Designing a nanobody against an Imm70 family immunity protein

A loop tyrosine, the second of an adjacent pair, marked the binding site on the target, an Imm70 family immunity protein from Campylobacterales. It offered both a ring to lie against and a backbone open to hydrogen bonding, in a site rich in aromatics and glutamates. All structures and binding outcomes described here were computed, and none came from an experiment.

The target sequence: MNNVGFKVDIIWSEFGYSETLYSWFSTICYRLENSKWGSRFPVVMNNFYYDEKNGVKFEDLEKFKNELKTIKDEFSNLPIKDAIWSFEENIYNVPNNKPNLNYNADNLSNFYVNTGMNTIYKIFEKVFERMLFFKANCIIVEEKALLK

The starting nanobody: EVQLLESGGGEVQPGGSLRLSCAASGFNFEFATMSWYRQAPGKQREWVSTINLNGKTYYAESVKGRFTISRDNAKNTLYLQMSSLRAEDTAVYYCAKARNPLRTARSSDDDIAYWGQGTLVTVKP

Here is the predicted structure of the unmutated complex.
Amino acid sequence: MNNVGFKVDIIWSEFGYSETLYSWFSTICYRLENSKWGSRFPVVMNNFYYDEKNGVKFEDLEKFKNELKTIKDEFSNLPIKDAIWSFEENIYNVPNNKPNLNYNADNLSNFYVNTGMNTIYKIFEKVFERMLFFKANCIIVEEKALLK
Amino acid sequence: EVQLLESGGGEVQPGGSLRLSCAASGFNFEFATMSWYRQAPGKQREWVSTINLNGKTYYAESVKGRFTISRDNAKNTLYLQMSSLRAEDTAVYYCAKARNPLRTARSSDDDIAYWGQGTLVTVKP
């Protein structure tokens, strides 16, 4: 199992299972971008590649915030059954018993969670504060890469 | 079913060039992250190059400036153009599909979902 999180300067905020995070991106692409990856949310969709040192740039903080607000708002109108596992592998459902999912959520805006059951959007609220404080980028980092 | 079929390997003199191809099927190729790996005799398989779904490319230091990864999404084909070849480039070259398309580089086989069977590149001493 490959745990991932968001790093701003020296602070790493864990999300959880990397495949579950990919499901979040896949669901955005499939349900909100009409299967055109990054067409509506380029900052979110095109800057989180593992081991990418650039990430979401501090200069894009306001665009980042606006995209996430729109994603959260539109997901609040969709049932959790609309989540997909993998856009790339054509897996248009989510299997049972995957980590970092709240199967009791009322809608997609509350479906993707860290180990503490905080939504991915609550994680990003802290990320935004740290990006502003440090004037730093937000990168995605695997837990095992932190040992360097 | 996912299939990755490499071709284009062969023998070449030092300083020469080769182009490797990998025909892909069974997944949404244009949205996949694809890589080349290589394994020299008696050595561990090592990462060579990656291209992500946005076309951004990444290279191991040992091949930067000499190798170019590219993709043709209309043909579901991954390429590796190799130039200025050296004896140390002698290896079996593998096409690889990442388990998570958001990965850009890997030294671990655990992060690859599917491998091709490989194509041999021999650079004569």
């Amino acid at each position: 199992m490959n745990n991932v999180g968001f790093k701003v300067d020296i602070i790493w905020s864990e999300f959880g299972y990397s495949e579950t995070l990919y499901s979040w991106f896949s669901t955005i692409c499939y349900r909100l971008e009409n299967s055109k990856w990054g067409s509506r949310f380029p900052v979110v969709m095109n800057n989180f590649y593992y081991d990418e040192k650039n990430g979401v740039k501090f200069e894009d903080l306001e665009k980042f915030k606006n995209e996430l607000k729109t994603i959260k708002d539109e997901f609040s109108n969709l049932p959790i059954k609309d989540a997909i596992w993998s856009f790339e592998e054509n897996i248009y459902n989510v299997p049972n018993n995957k980590p970092n999912l709240n199967y009791n959520a009322d809608n997609l805006s509350n479906f993707y969670v860290n180990t503490g059951m905080n939504t991915i959007y609550k994680i990003f609220e802290k990320v935004f504060e740290r990006m502003l404080f440090f004037k730093a980028n937000c990168i995605i980092v695997e837990e095992k890469a932190l040992l360097k | 079913e996912v299939q990755l079929l490499e071709s284009g390997g062969g023998e070449v003199q030092p300083g020469g060039s080769l182009r490797l191809s990998c025909a892909a099927s069974g997944f949404n190729f244009e949205f996949a992250t694809m890589s080349w790996y290589r394994q020299a005799p008696g050595k561990q398989r090592e990462w060579v190059s990656t291209i992500n779904l946005n076309g951004k490319t990444y290279y191991a230091e040992s091949v930067k400036g000499r190798f170019t990864i590219s993709r043709d999404n209309a043909k579901n084909t991954l390429y590796l153009q190799m130039s200025s070849l050296r004896a140390e480039d002698t290896a079996v070259y593998y096409c690889a599909k990442a388990r998570n398309p958001l990965r850009t580089a890997r030294s671990s086989d655990d992060d690859i979902a599917y491998w091709g069977q490989g194509t041999l590149v021999t650079v004569k001493p």

Numbering ran sequentially along each chain, not by an antibody scheme. That tyrosine, Tyr50, formed an aromatic patch with the target's Tyr22, Phe25 and Tyr49, which met the nanobody's third binding loop, CDR3. CDR1 lay along the target loop from Phe87 to Asn90, and CDR2 reached target Tyr49 and Glu52. All mutations were in the binder, and the starting design was the first running best.

For Ala32 to Asn, the predicted change in binding was a large decrease. This CDR1 alanine had rested against target Glu88. The candidate could not be placed reliably on the target, so a lack of room for asparagine was only a possible explanation.

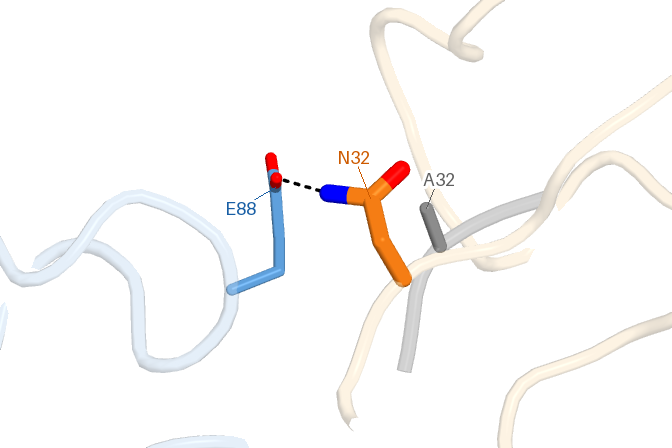
Ala32 to Asn beside target Glu88, with the old side chain gray, the new one orange and the target blue. Here and below, any dashes link polar atoms that lie close in one sampled model; the text counts only contacts that most of the models share.

The binder with Asn54 to Gln and Leu102 to Asn was predicted to be much weaker than the running best. In CDR2, Gln54 kept a hydrogen bond to target Tyr49. In CDR3, Asn102 kept the backbone pairing with target Tyr50 and bonded to the backbone of Phe48, but lost leucine's packing across the aromatic patch. A polar amide suits such surroundings poorly, making it the likelier cause.

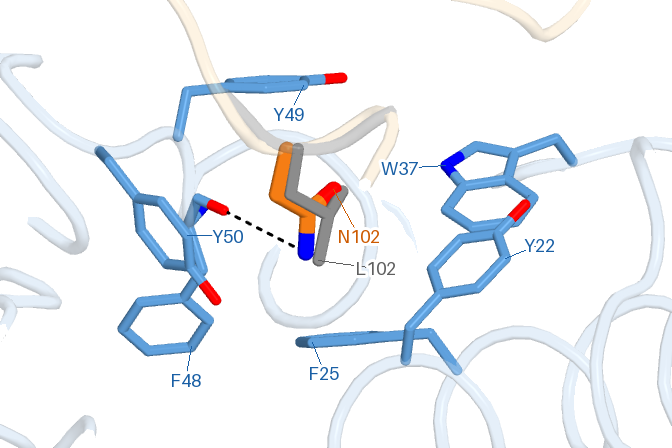
Leu102 to Asn among target Tyr22, Phe25, Phe48, Tyr49 and Tyr50.

With Asn28 to Ser and Arg106 to Lys, recognition of the target was predicted to deteriorate. In CDR1, serine preserved the contacts with target Glu88 and Asn90 but lost the hydrogen bond to the Phe87 backbone, perhaps for lack of reach. In CDR3, Arg106 had only grazed target Asp51, and lysine found no lasting partner.

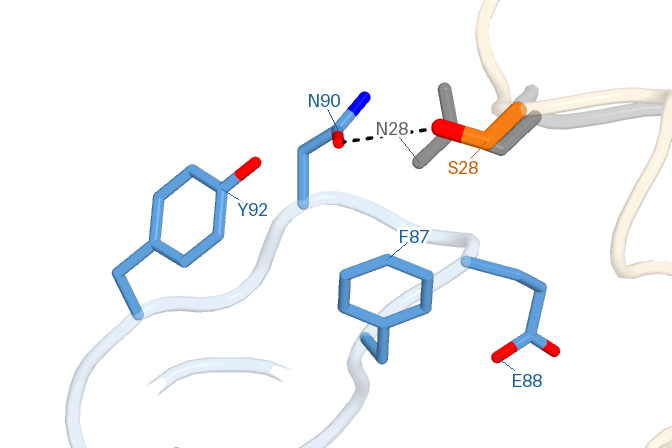
Asn28 to Ser near target Phe87, Glu88 and Asn90.

For Asn100 to Ser and Arg103 to Lys, both in CDR3, the computed effect on binding was a steep fall. Asn100 had hydrogen-bonded to the target's Tyr50 and Ser18 backbone, whereas serine hardly reached Tyr50. Lys103 retained arginine's contacts, including a salt bridge to target Glu142. That cast suspicion on the serine, although CDR2 also lost bonds to target Glu52.

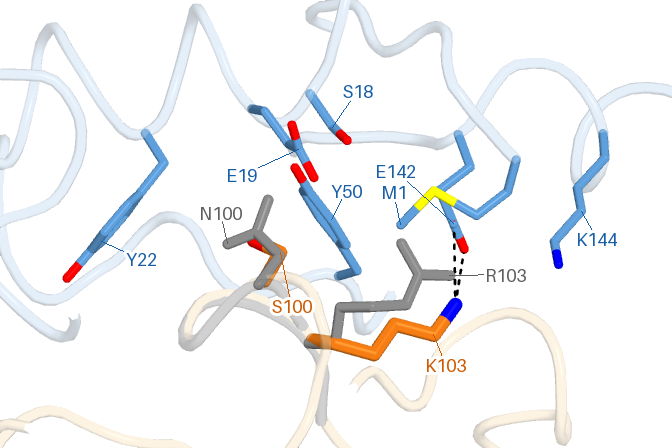
Asn100 to Ser and Arg103 to Lys, with target Ser18, Tyr50, Glu142 and Lys144.

The candidate carrying Asn100 to Ile and Thr104 to Arg was modelled as a far weaker binder. Isoleucine lay against target Ser18, Glu19 and Tyr22, but its side chain could form no hydrogen bonds. Arg104 traded threonine's hold on target Tyr49 and the Tyr50 backbone for a salt bridge to Glu142. The new charge pair apparently did not make up for the losses.

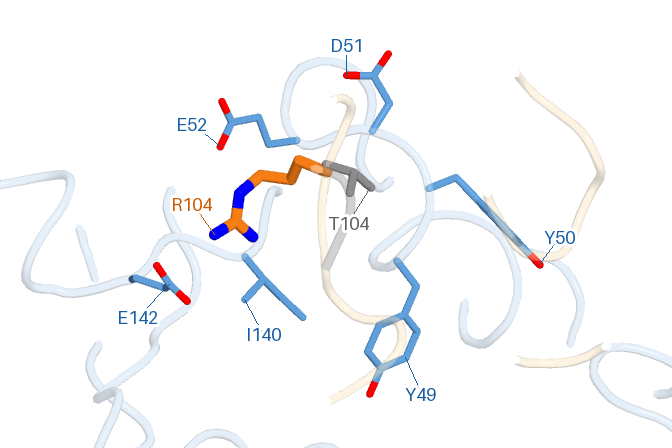
Thr104 to Arg, with target Tyr49, Tyr50 and Glu142.

After Asn54 to Ser, recognition was expected to continue about unaltered. Hydrogen bonds to target Asn46 and Tyr49 disappeared, while binder Tyr58 picked up target Asp51, so those bonds seemed dispensable or replaceable. The starting design remained the running best.

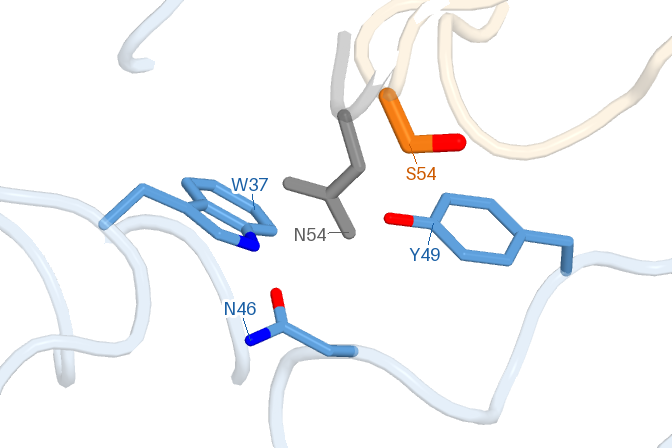
Asn54 to Ser near target Trp37, Asn46 and Tyr49.

For Arg99 to Lys and Arg103 to Tyr, the predicted change in binding was an increase. Both residues at CDR3 position 99 only skimmed target glutamates. Tyr103 stayed against target Tyr50 and exchanged the Glu142 salt bridge for a hydrogen bond to Asn2. It also removed a positive charge near target Lys144, plausibly easing repulsion. Both mutations were carried forward.

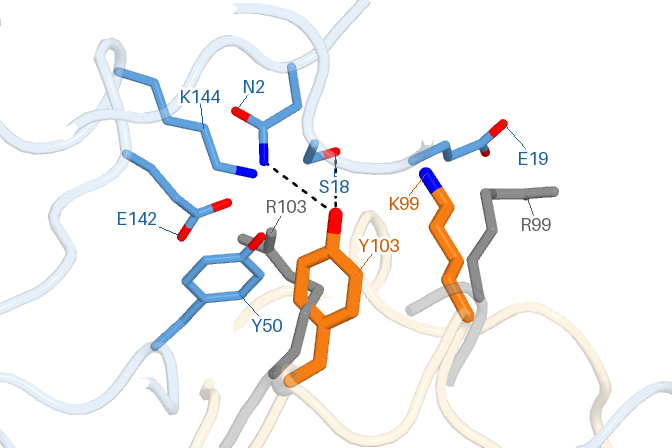
Arg99 to Lys and Arg103 to Tyr, with target Asn2, Glu19, Tyr50, Glu142 and Lys144.

The binder with Asn100 to Tyr and Tyr103 to Val was computed to be much weaker than the new running best. Asn100 had been touching target Tyr22, while Tyr103 had engaged target Asn2 and Tyr50. No dependable pose emerged, so the contacts could not explain the drop.

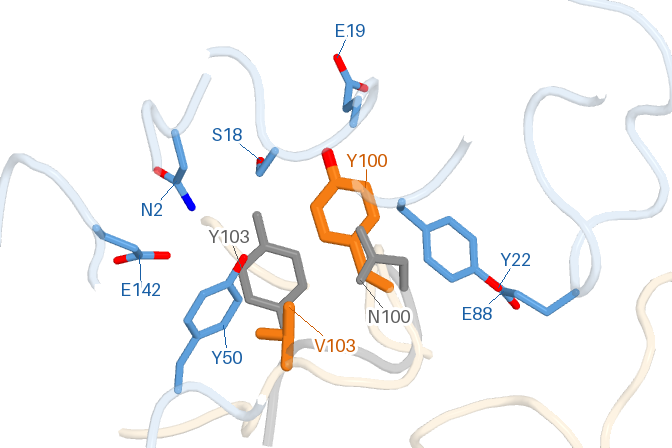
Asn100 to Tyr and Tyr103 to Val, with target Asn2, Tyr22 and Tyr50.

Once Phe27 to Lys and Arg106 to Gln were made, predicted recognition worsened. Lys27 in CDR1 brushed target Glu88 and Asn90 without forming a salt bridge, and position 106 still had no stable contact. Binder Asn28 lost its backbone pairing with Glu88, suggesting that the phenylalanine had helped shape CDR1.

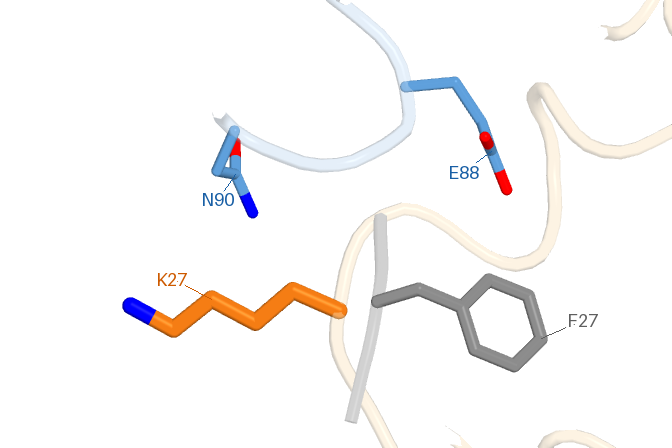
Phe27 to Lys beside target Glu88 and Asn90.

For Asn100 to Thr and Thr104 to Ile, the modelled change in binding was a decrease. Thr100 kept contact with target Tyr22 and added Glu19, and Ile104 leaned on target Tyr49 as threonine had. These contacts left the decline unexplained.

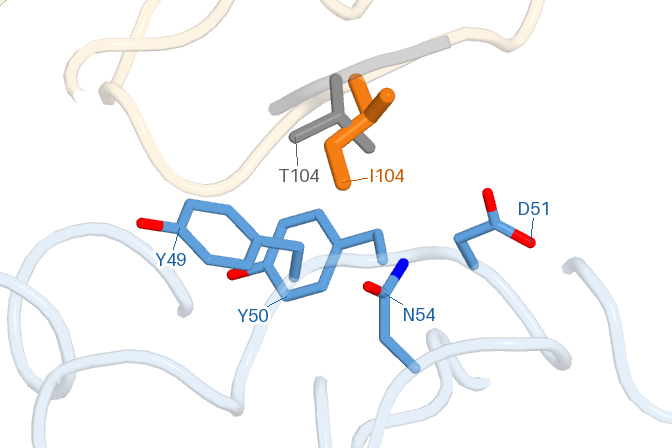
Thr104 to Ile near target Tyr49, Tyr50 and Asp51.

The candidate with Arg106 to Asp was predicted to bind more weakly than the running best. Arginine had held no steady partner, and aspartate scarcely met target Ala145. Direct contacts offered little explanation, but reversing a positive charge near an acidic site may have been costly.

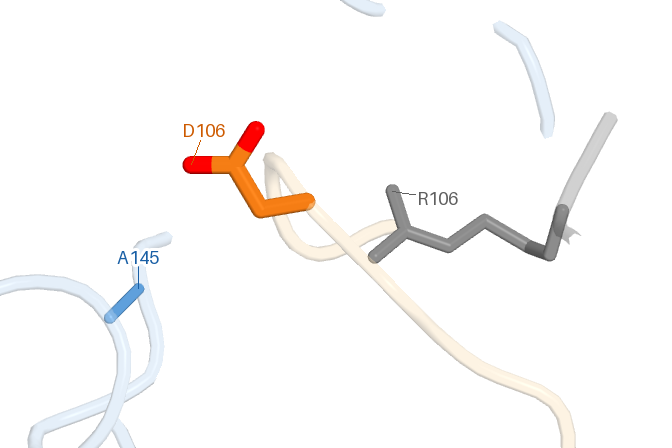
Arg106 to Asp near target Ala145, with the old binder laid onto the new pose.

With Tyr103 to Arg, recognition was expected to deteriorate. Arginine regained the salt bridge to target Glu142 but lost the bond to Asn2, and binder Asp111 lost its salt bridge to target Lys144. Because Lys99 stayed in place, this reversal isolated position 103 and showed that the predictions preferred tyrosine there.

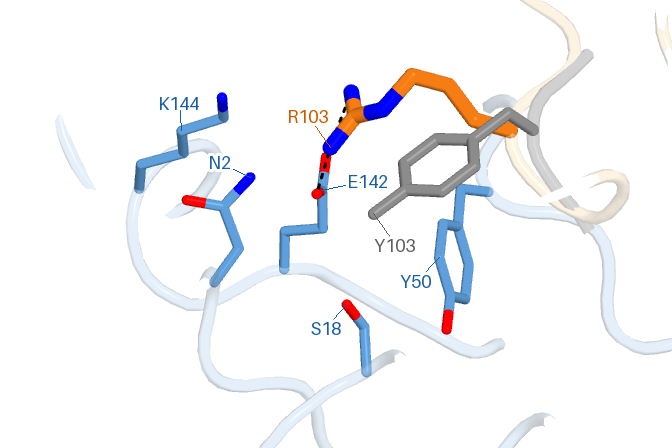
Tyr103 to Arg, with target Asn2, Tyr50, Glu142 and Lys144.

For Leu53 to Gln and Asn100 to His, the computed change in binding was an increase. In CDR2, glutamine gave up leucine's packing against target Trp37 and only grazed Tyr49. Where Asn100 had touched just target Tyr22, histidine also met Glu19 and Tyr50 and hydrogen-bonded to Ser18. Its compact polar ring seemed suited to this mixed surface, though it was never tested alone. Both mutations entered the running best.

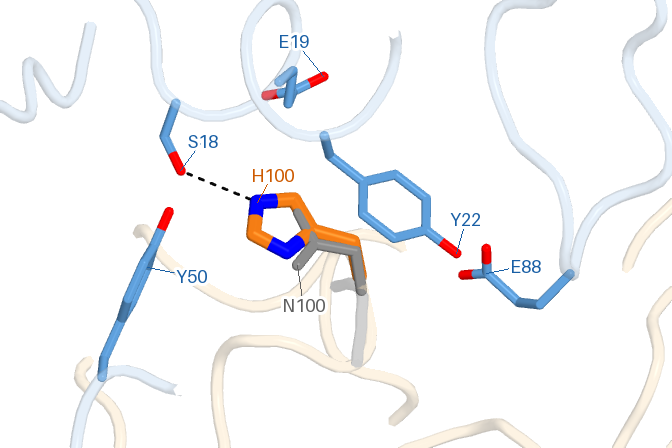
Asn100 to His among target Ser18, Glu19, Tyr22 and Tyr50.

The binder with Asn28 to Phe and Lys97 to Arg was predicted to be far weaker. Phe28 lay against target Asn90 but could not supply asparagine's hydrogen bond. Lys97 in CDR3 had formed salt bridges with target Glu88 and Glu89, whereas arginine held only Glu89. Binder Phe27 and Tyr114 also lost interactions with Glu89, suggesting a poorer fit along this loop.

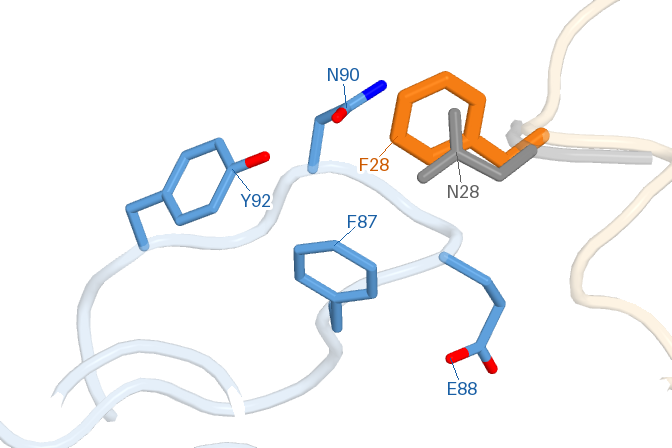
Asn28 to Phe near target Phe87, Glu88 and Asn90.

After Asn54 to His, recognition was predicted to improve. In the running best, binder Asn54 no longer had any steady target contact. Histidine settled against target Tyr49 and Lys53 and hydrogen-bonded to Glu52. As the sole mutation it earned the credit, probably by combining packing with a polar bond, and it was kept.

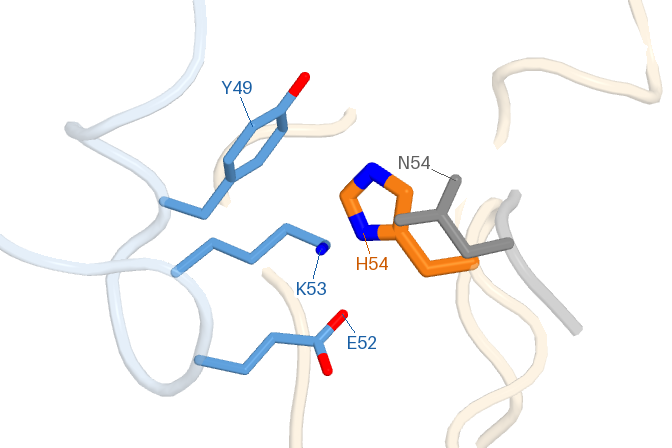
Asn54 to His beside target Tyr49, Glu52 and Lys53.

That candidate was the overall best, predicted to bind far better than the start and with a confidently modelled interface. It carried Leu53 to Gln, Asn54 to His, Arg99 to Lys, Asn100 to His and Arg103 to Tyr.

The final sequence: EVQLLESGGGEVQPGGSLRLSCAASGFNFEFATMSWYRQAPGKQREWVSTINQHGKTYYAESVKGRFTISRDNAKNTLYLQMSSLRAEDTAVYYCAKAKHPLYTARSSDDDIAYWGQGTLVTVKP

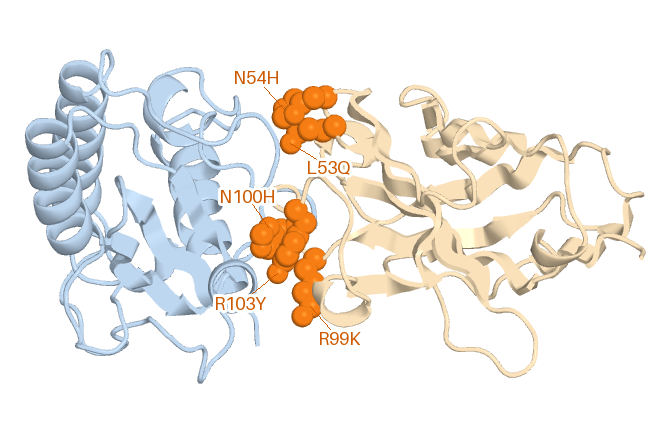
The final complex, with the target pale blue, the binder pale orange and the side chains that differed from the start as orange spheres.

At the target's aromatic patch, the predictions favored a binder with a hydrophobic centre, Pro101 and Leu102, surrounded by side chains that could both pack and hydrogen-bond. Single mutations supported His54 and Tyr103, while the evidence for Leu102, His100 and Thr104 came from paired changes. Along the target's acidic Glu88 and Glu89 loop, they favored keeping the binder's Lys97 for salt bridges, Asn28 for hydrogen bonds, an aromatic Phe27 and a small Ala32.

The predictions counted against asparagine at binder position 32, arginine at 103 and aspartate at 106 and, less certainly, against a polar residue at 102 or replacing Thr104. They did not reward designs that gained a salt bridge to target Glu142 while giving up hydrogen bonds around the aromatic patch.